User: One helix of the plasmid stabilization protein from Hyphomicrobiales puts a tryptophan in the middle of the site I care about. What does a binder have to work with around it?
Target: MAEVVYSRQARADMLDVWLWIAETSGATMADTLIERIERRVSMLANHPEMGPVRPEIAEAARVLVSERWLVLYCIDEMLVRIVRVVDGARDLRQIEWSTSGKPAARS
Starting binder, 81 residues: QNKSERDILRELLVFLKRFAKKGKVSKDEKEKARRILKKFKNSNGGVKLVLKFVIDTDYIDEKERKKVKRVFKIILKELKQ

Folding the sequences together gives this model.
Amino acid sequence: MAEVVYSRQARADMLDVWLWIAETSGATMADTLIERIERRVSMLANHPEMGPVRPEIAEAARVLVSERWLVLYCIDEMLVRIVRVVDGARDLRQIEWSTSGKPAARS
Amino acid sequence: QNKSERDILRELLVFLKRFAKKGKVSKDEKEKARRILKKFKNSNGGVKLVLKFVIDTDYIDEKERKKVKRVFKIILKELKQ
């Protein structure tokens, strides 16, 4: 069973997601949707390879889809590191990947 | 029930003021944040996110502090209702 940890930027991303939902749909809905993301992320502890590799983002990058959000993560043996949580409509190549290498140049 | 949640939010506000002033989080402050997190029921996911951020972060910059203040403003407004 792998240990799942969130990077500083991933924690900040989760606050942004919560705020966006809370400001549009209320705090109860934000709590619900954040819990869904966290629950899906927690599955990586037993199934770290659930998300397909996405080398165009970074060499070790993987993406887990959680409804409309994308969870960007990498695997280092017994550690699953959540790097970013972003809106699925974003261009992944523009997302900063600070823990294992920078994304390619901006679009 | 509401009193307990409001007391927990006040404690977290004290931590935030320290983080904003110092820019760093001490070992003792992280341990207190973990104890506060254990007091939460399954509601208040926004509060839990802030506590997890505090636990995982050595410092809070101005952008992060503003986000946390916005989260608390929304939560406190809804608790008054």

Expert: That residue is the target's Trp18. Near it lie oily side chains (Met14, Leu15, Leu19, Ile34), two positive ones (Arg8, Arg11) and several negative ones (Asp16, Glu23, Asp31, Glu35, Glu38). The starting binder meets them with its helices 3 and 4 and the loop between. The structures and binding effects discussed here all come from computation, not from experiment, so whether any design really binds is unknown. "The baseline" means the best design so far, at first the starting one.

User: Take Phe53→Met with Arg70→Lys. In the binder, Phe53 lies against the target's Arg11, Ala12 and Leu15, while Arg70 covers Leu19 and forms a salt bridge with Glu23. My colleague thinks this variant is predicted to bind more poorly than the baseline. Is that right?

Expert: No, binding is predicted to be comparable, and the baseline stays. Met53 keeps all three of Phe53's contacts, probably because it is also large and oily. Lys70 still covers Leu19 but loses the modelled salt bridge with Glu23, at no visible cost in this pairing.

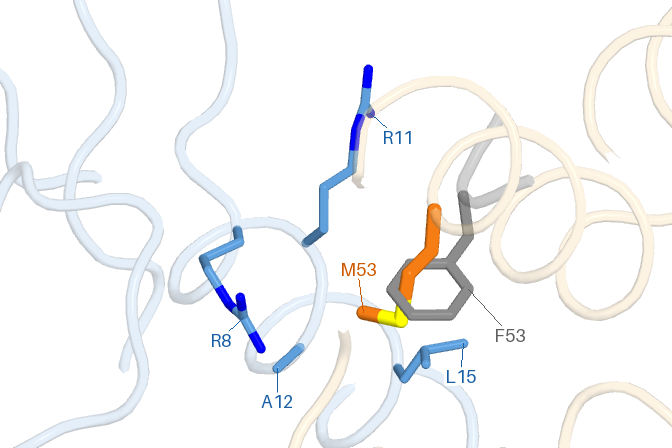
Phe53→Met in the binder, with the old side chain in gray, the new one in orange and the target's Arg8, Arg11, Ala12 and Leu15 in blue. These views use one predicted model apiece and draw its polar contacts as dashes; the discussion ignores those that don't recur across predictions.

User: How do Leu49→Gln and Lys52→Tyr alter the predicted recognition? Leu49 nestles against Met14, Trp18 and Ile34 of the target; Lys52 lies along Arg11 and forms a salt bridge with Glu38.

Expert: Recognition is predicted to worsen greatly, so neither substitution is kept. The model no longer settles on a way for the two to dock, so there are no new contacts to read. A likely reason is that polar Gln49 suits oily surroundings badly and Tyr52 has no charge to offer Glu38, though the pair can't be separated.

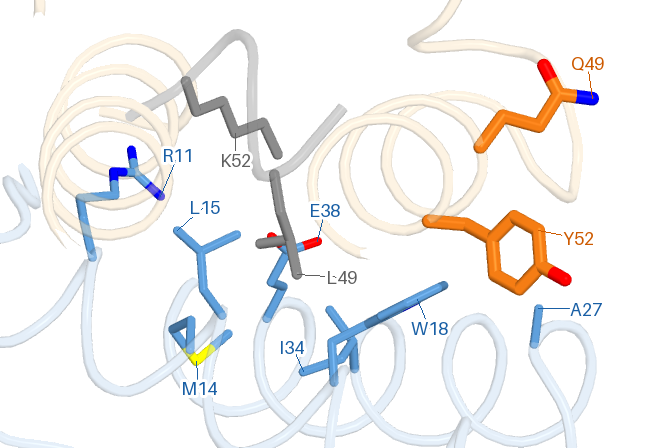
Leu49→Gln and Lys52→Tyr laid onto the earlier design's pose, near the target's Met14, Trp18, Ile34 and Glu38.

User: True or false: the Asp61→His, Glu78→Pro variant is predicted to bind less tightly than the baseline. Asp61, in the loop, only grazes the target's Arg8. Glu78, late in helix 4, rests on Ala27 and its side chain hydrogen-bonds to that residue's backbone.

Expert: False; the prediction is roughly equal binding, and the baseline is unchanged. His61 gains a hydrogen bond to Arg8 and lies against it, while Pro78 loses its hold on Ala27. Either the Ala27 contact matters little or His61 makes up for it; the pair can't say which.

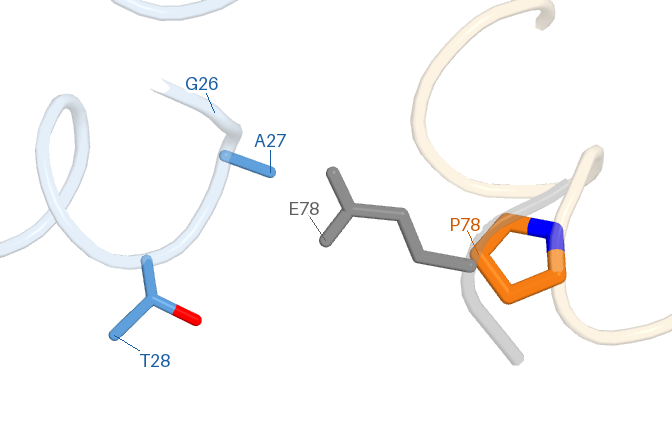
Glu78→Pro in the binder, beside the target's Gly26, Ala27 and Thr28.

User: I'm worried that Val50→His, Tyr59→Glu and Glu64→His might wreck the predicted binding. Should I be? Val50 just brushes the target's Leu15, Tyr59 hydrogen-bonds to Arg8 through its own backbone, and Glu64 forms a salt bridge with Arg8.

Expert: Yes, binding is predicted to be much worse, and the baseline stays. His50 still only brushes Leu15, Glu59 has no lasting contact, and His64 merely skims Leu15. Elsewhere, Val71 comes away from Trp18. The loss of Glu64's negative charge opposite Arg8 is a plausible contributor, but three changes came together.

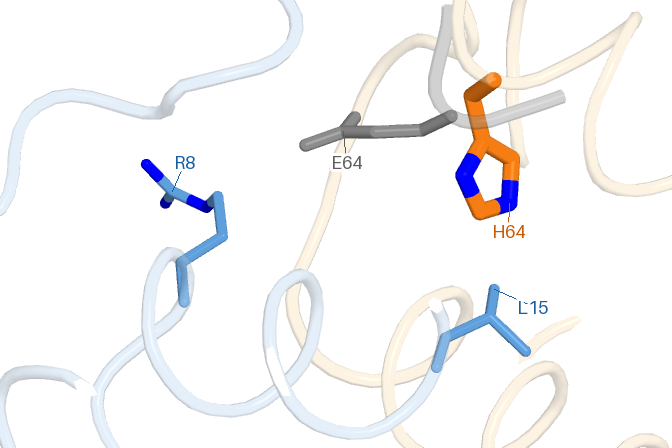
Glu64→His in the binder, with the target's Arg8 and Leu15.

User: My colleague says Phe53→Ser, Lys67→Ala and Arg70→Gln are together predicted to bind more poorly than the baseline. Phe53 and Arg70 have the contacts already described; Lys67 lies over the target's Asp16 and Leu19 and forms a salt bridge with Asp16. Is that right?

Expert: Yes, your colleague's view matches the prediction, and the drop is large. None of the three is carried forward. The model finds no dependable placement for the new side chains. Together they remove a large oily group and two positive charges that faced acids, which probably leaves the binder with too little grip.

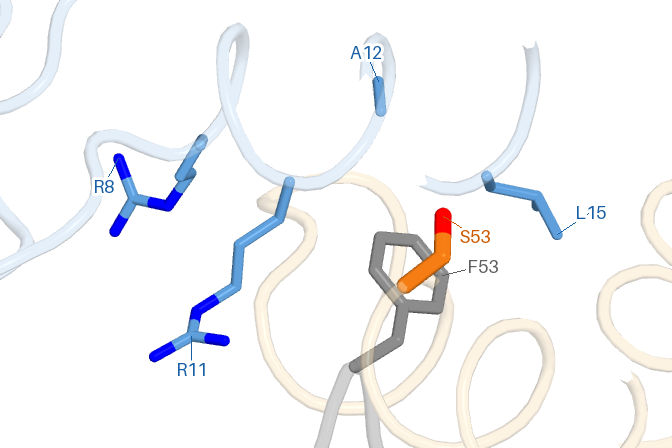
Phe53→Ser in the binder, near the target's Arg8, Arg11, Ala12 and Leu15.

User: How does combining Asp56→Gln, Arg70→Met and Val71→Ile change the predicted recognition? Asp56 rests on the target's Arg11 and pairs with its charge, Arg70 reaches Leu19 and Glu23, and Val71 sits against Trp18 and Leu19.

Expert: It is predicted to worsen recognition severely, and the baseline holds. Again no trustworthy set of contacts emerges. Gln56 and Met70 carry no charge, so the salt bridges to Arg11 and Glu23 can't form, which may be the main cost. Val71→Ile is a milder change, but its share is unknown.

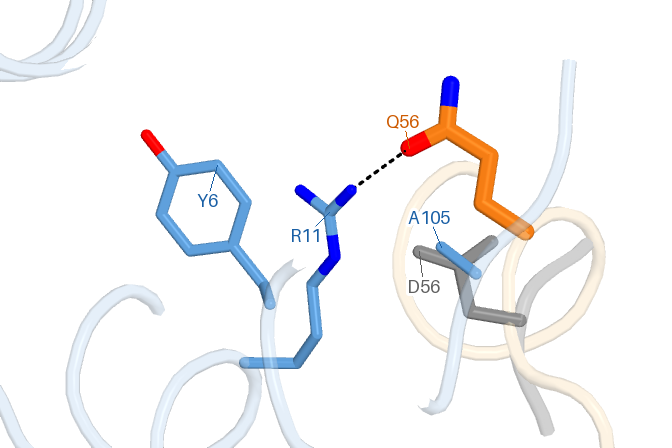
Asp56→Gln in the binder, with the target's Tyr6, Arg11 and Ala105.

User: True or false: Leu49→Tyr with Ile74→Lys is predicted to bind less tightly than the baseline. Leu49 fills the space by Met14, Trp18 and Ile34, and Ile74 lies on Trp18 and Ala22 of the target.

Expert: True; much weaker binding is predicted, and both substitutions are dropped. The model can't place either new side chain reliably. Lys74 would bring a charge to an oily surface, and Tyr49 is bulkier than leucine and partly polar. Either could be at fault.

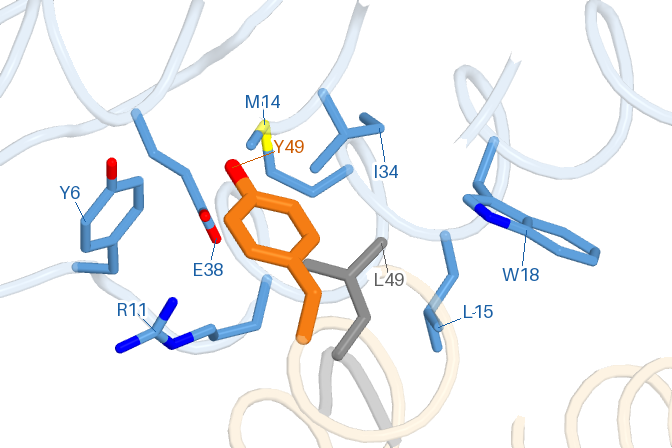
Leu49→Tyr laid onto the earlier design's pose, near the target's Met14, Leu15, Trp18 and Ile34.

User: Should I worry that Leu49→Val, Val50→Gln and Tyr59→Ala will wreck the predicted binding? Leu49 is the residue against Met14, Trp18 and Ile34, Val50 grazes Leu15, and Tyr59 holds the target's Arg8 through its backbone.

Expert: Yes, a large loss is predicted, and the baseline remains. The contacts of the new residues are left unresolved. Val49 is smaller than leucine and Gln50 is polar, so a weakened oily contact is a reasonable guess. Tyr59's listed bond used only its backbone, so losing the side chain there is harder to interpret.

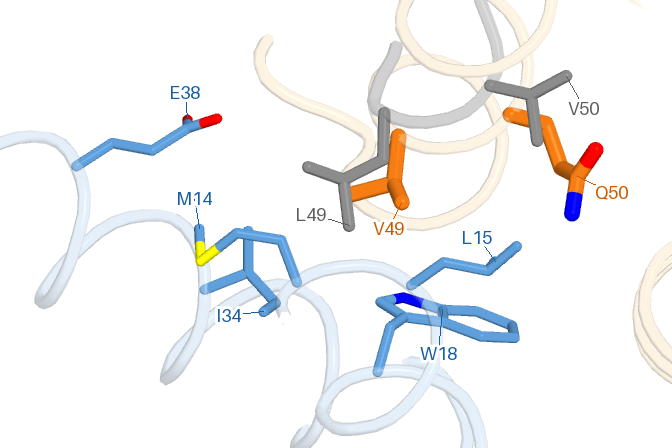
Leu49→Val and Val50→Gln in the binder, facing the target's Met14, Leu15, Trp18 and Ile34.

User: Is it true, as my colleague thinks, that Phe53→Tyr, Arg70→Asn and Glu78→Met together are predicted to bind more poorly than the baseline? The old residues touch Arg11, Ala12 and Leu15; Leu19 and Glu23; and Ala27, respectively.

Expert: Yes, much more poorly, according to the prediction, so the baseline stays. Tyr53 keeps Phe53's contacts and Met78 still rests on Ala27, but Asn70 only skims Leu19. The binder also shifts: Leu49 leaves Met14 and Trp18, and Lys52 leaves Arg11. New contacts appear, including Val50 on Trp18, without rescuing the result. Asn70 is short and uncharged, so the lost link to Glu23 may contribute.

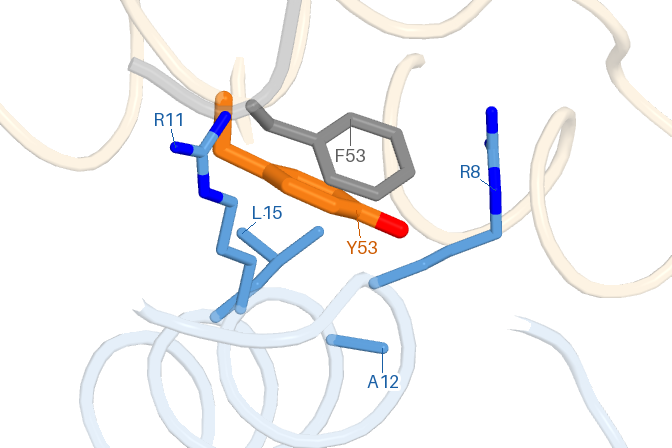
Phe53→Tyr in the binder, with the target's Arg8, Arg11, Ala12 and Leu15.

User: How does Lys52→Pro plus Arg70→Glu affect the predicted recognition? Lys52 forms a salt bridge with the target's Glu38 and lies on Arg11; Arg70 does the same with Glu23 and Leu19.

Expert: Recognition is predicted to become much worse, and neither change is kept. Pro52 still touches Arg11 and Glu70 still touches Leu19, while Leu49 gains Leu15. What disappears is both salt bridges. Glu70 now puts a negative charge near the negative Glu23, a likely source of repulsion, and proline tends to disturb a helix.

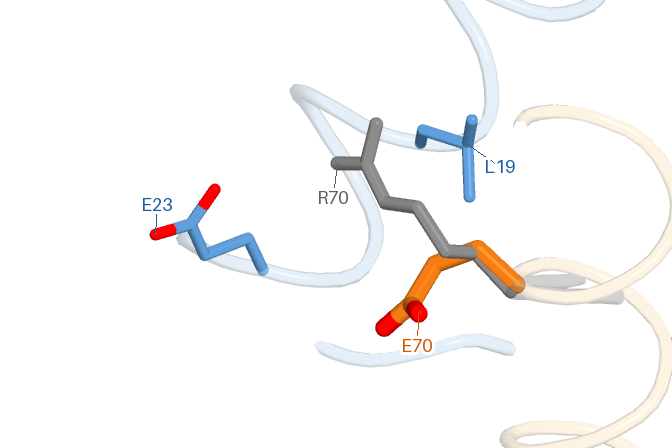
Arg70→Glu in the binder, beside the target's Leu19 and Glu23.

User: True or false: Val50→Phe, Ile74→Val and Glu78→Thr give a variant that is predicted to bind less tightly than the baseline. Val50 grazes Leu15, Ile74 covers Trp18 and Ala22, and Glu78 holds Ala27.

Expert: True, and by a wide margin in the prediction; the baseline is kept. No clear arrangement comes out, so the contacts don't explain the loss. Phe50 is much larger than valine and may simply not fit, but that is a guess.

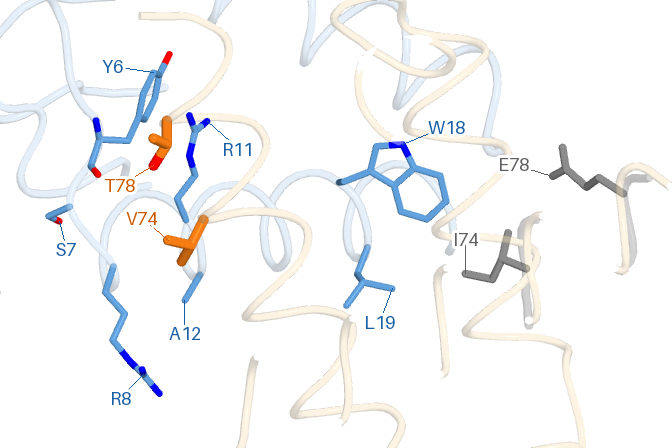
Ile74→Val and Glu78→Thr laid onto the earlier design's pose, with the target's Trp18 and Leu19 among the residues drawn.

User: I'm worried about what Gly46→Ser with Lys52→Tyr does to the predicted binding. Gly46 hydrogen-bonds to the target's Asp31 through its backbone, and Lys52 is the partner of Glu38. Should I be?

Expert: Yes, binding is predicted to worsen, though less drastically than in many of the variants above. The baseline stays. Ser46 keeps the backbone bond and adds contact with Trp18, and Leu49 and Lys67 both gain Leu15. Tyr52 still lies on Arg11 but can't form a salt bridge with Glu38, which is the clearest loss.

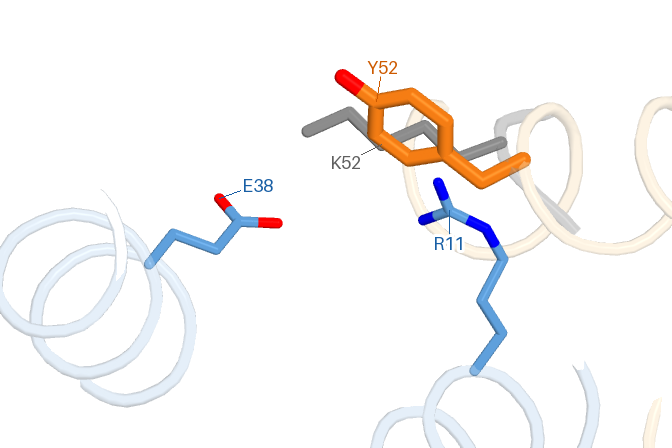
Lys52→Tyr in the binder, with the target's Arg11 and Glu38.

User: My colleague thinks Gly45→Gln, Thr57→Asn and Lys67→Arg are predicted to bind more poorly than the baseline. Gly45 bonds to the target's Asp31 through its backbone, Thr57 grazes Arg8, and Lys67 pairs with Asp16 and covers Leu19. Is that so?

Expert: No, the prediction is for stronger binding, and all three substitutions enter the new baseline. Gln45 keeps the backbone bond, spreads over Asp31, Ile34 and Glu35, and hydrogen-bonds to Glu35. Asn57 hydrogen-bonds to Arg8. Arg67 keeps the salt bridge and adds Leu15, which Leu49 now reaches too, although Phe53 gives up Ala12 and Leu15. Longer or more polar side chains probably reach partners the old ones missed; the individual shares are unknown.

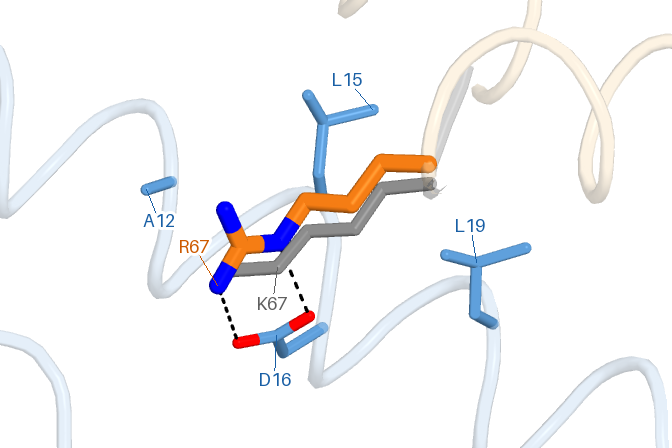
Lys67→Arg in the binder, near the target's Ala12, Leu15, Asp16 and Leu19.

User: From that baseline, how do Phe53→Met and Asp56→Glu alter the predicted recognition? Phe53 now lies on Arg8 and Arg11 of the target, and Asp56 forms a salt bridge with Arg11.

Expert: Recognition is predicted to improve, and both substitutions join the baseline. The contacts don't really explain why. Glu56 keeps the salt bridge, as its matching charge would suggest, but Met53 has no lasting contact. Val50 gains Leu15 while Leu49 loses Trp18.

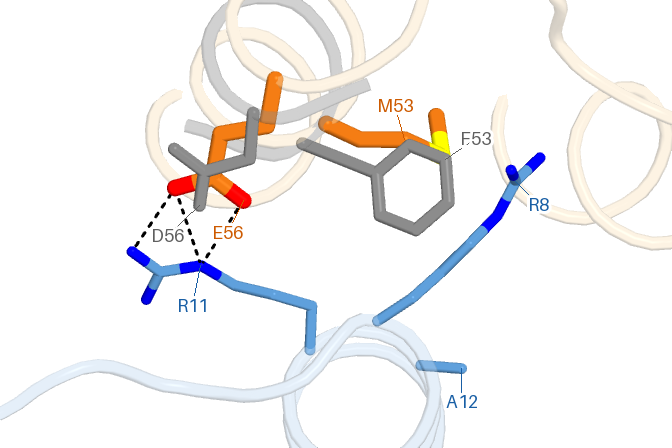
Phe53→Met and Asp56→Glu in the binder, with the target's Arg8, Arg11 and Ala12.

User: True or false: Arg67→Ile with Glu78→Asp is predicted to bind less tightly than the new baseline. Arg67 spans Leu15, Asp16 and Leu19 of the target, with a salt bridge to Asp16; Glu78 now only skims Ala27.

Expert: True; far weaker binding is predicted, and the baseline stands. Ile67 touches only Leu15, Asp78 skims Ala27 as before, and the binder shifts on the target. Isoleucine can't answer Asp16's charge, which is the likeliest problem.

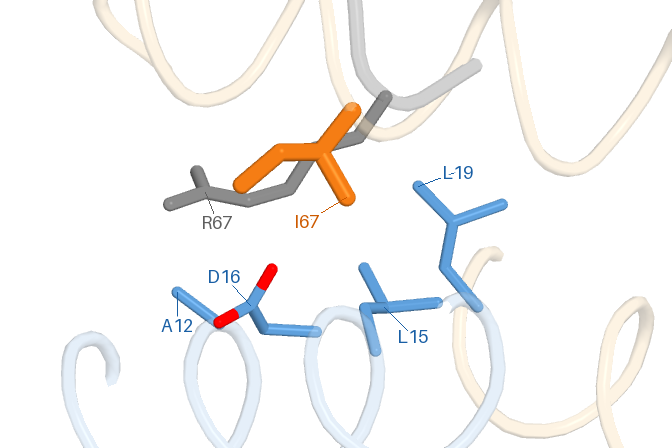
Arg67→Ile in the binder, with the target's Ala12, Leu15, Asp16 and Leu19.

User: Gly46→Ala with Glu78→Val looks small, but I'm worried it might wreck the predicted binding. Gly46 grazes Leu15, Trp18 and Asp31, and Glu78 skims Ala27. Should I be?

Expert: Yes, a large loss is predicted, and neither is kept. Ala46 rests on Trp18 and Val78 has no stable contact. Nearby, Leu49 loses Ile34 and Lys52 loses its salt bridge with Glu38. Even alanine's small side chain may crowd this spot, though Val78 changed at the same time.

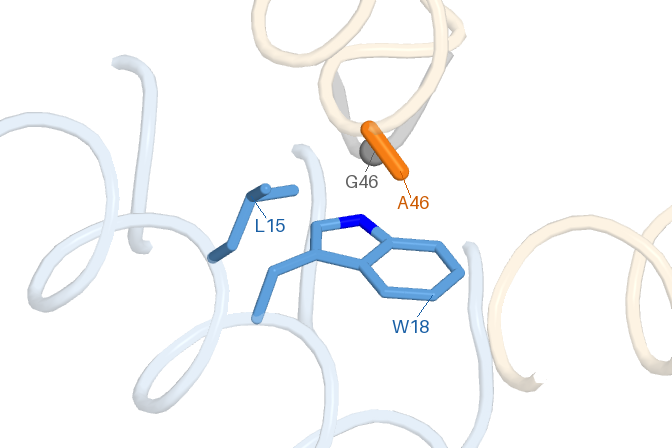
Gly46→Ala in the binder, next to the target's Leu15 and Trp18.

User: Is my colleague right that Val14→Ala, again with Glu78→Val, is predicted to bind more poorly than the baseline? Val14, in helix 1, has no steady contact with the target, and Glu78 skims Ala27.

Expert: No, comparable binding is predicted, and the baseline is unchanged. Ala14 stays clear of the target and Val78 skims Ala27 much as Glu78 did. With so little contact at either position, a small effect is unsurprising. It also makes Val78 a less likely culprit in the Gly46→Ala variant.

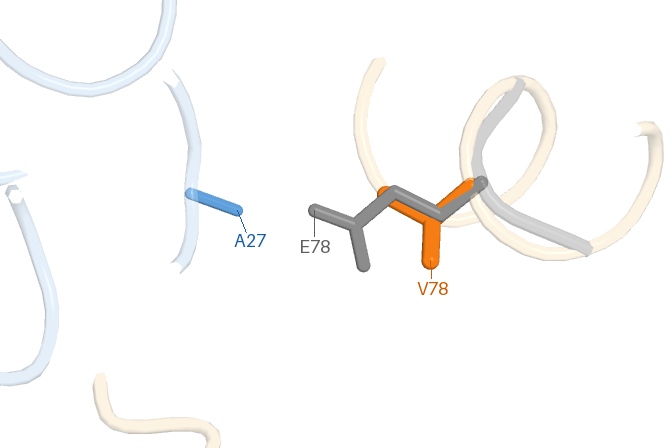
Glu78→Val in the binder, beside the target's Ala27.

User: How do Leu49→Ile and Val50→Ile change the way the binder is predicted to recognise the target? Leu49 sits against Met14, Leu15 and Ile34, and Val50 against Leu15.

Expert: Recognition is predicted to improve, so both enter the baseline. Ile49 touches Arg11, Met14 and Leu15, giving up Ile34; Ile50 stays on Leu15; and Met53 now lies on Arg11. Both new residues keep the surface oily, and Ile50 is slightly larger than valine, which may fill space better. Their effects aren't separated.

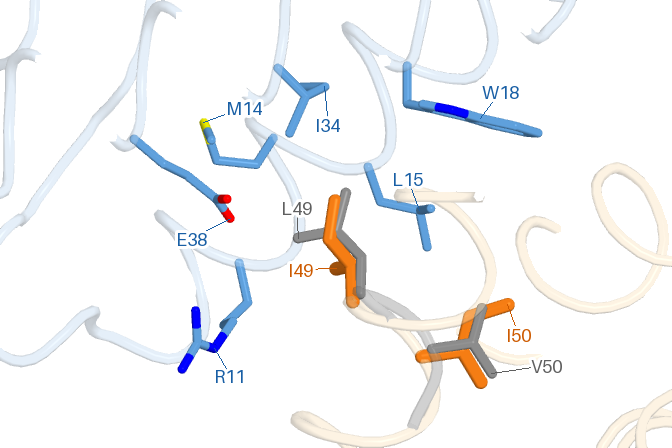
Leu49→Ile and Val50→Ile in the binder, near the target's Arg11, Met14, Leu15 and Ile34.

User: True or false: Ile49→Pro with Arg67→Glu is predicted to bind less tightly than this baseline. Ile49 touches Arg11, Met14 and Leu15; Arg67 covers Leu15 and Leu19 and pairs with Asp16.

Expert: True, much less tightly by prediction, and the baseline survives. The binder takes up a different pose, in which neither Pro49 nor Glu67 has a lasting contact. Glu67 would set a negative charge against Asp16, and proline fits poorly inside a helix, so either could be responsible.

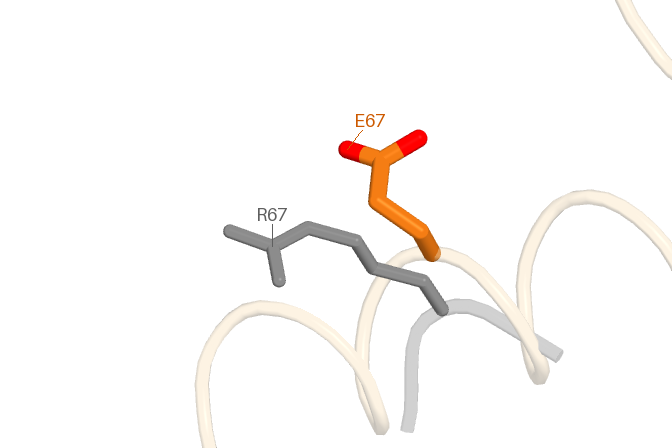
Arg67→Glu, with the old binder laid onto the new pose, where no target residue is close enough to draw.

User: Which design does that leave as the best?

Expert: The baseline just described, with Gln45, Ile49, Ile50, Met53, Glu56, Asn57 and Arg67 in place of the starting residues. It is predicted to bind far better than the starting design.
Final binder: QNKSERDILRELLVFLKRFAKKGKVSKDEKEKARRILKKFKNSNQGVKIILKMVIENDYIDEKERKRVKRVFKIILKELKQ

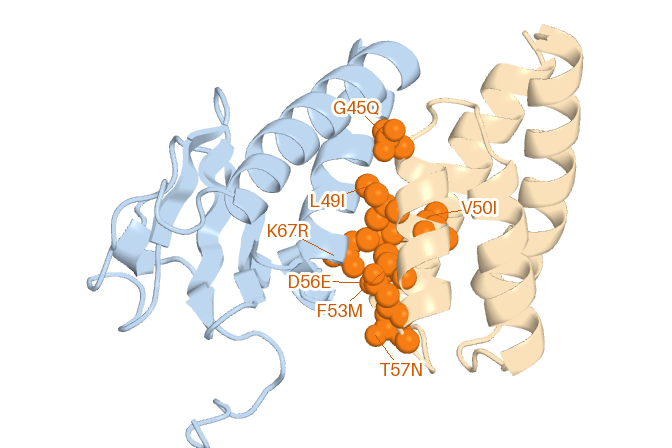
The whole final complex, with the target in pale blue, the binder in pale orange and the side chains that differ from the start as orange spheres.

User: What, then, does this target want from a binder?

Expert: The predictions favor an oily core edged with matched charges. At binder positions 49 and 50, facing Met14 and Leu15, they favor leucine or isoleucine at the first and valine or isoleucine at the second; polar residues, proline at 49 and phenylalanine at 50 appear only in variants predicted to lose badly. Val71 and Ile74 cover Trp18, and a lysine at 74 looks risky. Position 53 accepts phenylalanine or methionine.

Around that core, charge should oppose charge. Positive side chains suit position 52 (facing Glu38), 67 (Asp16) and 70 (Glu23), with arginine or lysine both workable at 67 and 70. Negative ones suit 56 (Arg11) and 64 (Arg8). Neutral or reversed charges at these positions occur only in losing variants, though always alongside other changes.

Gln45 and Asn57 add polar contacts to Glu35 and Arg8, and arrived in a variant with a predicted gain. Gly46 is best left alone, since serine and alanine there both came with predicted losses. Position 78 seems forgiving: proline and valine each appear in a variant that holds level. Most of these substitutions were tested in groups, so the advice on any single position remains a computed expectation.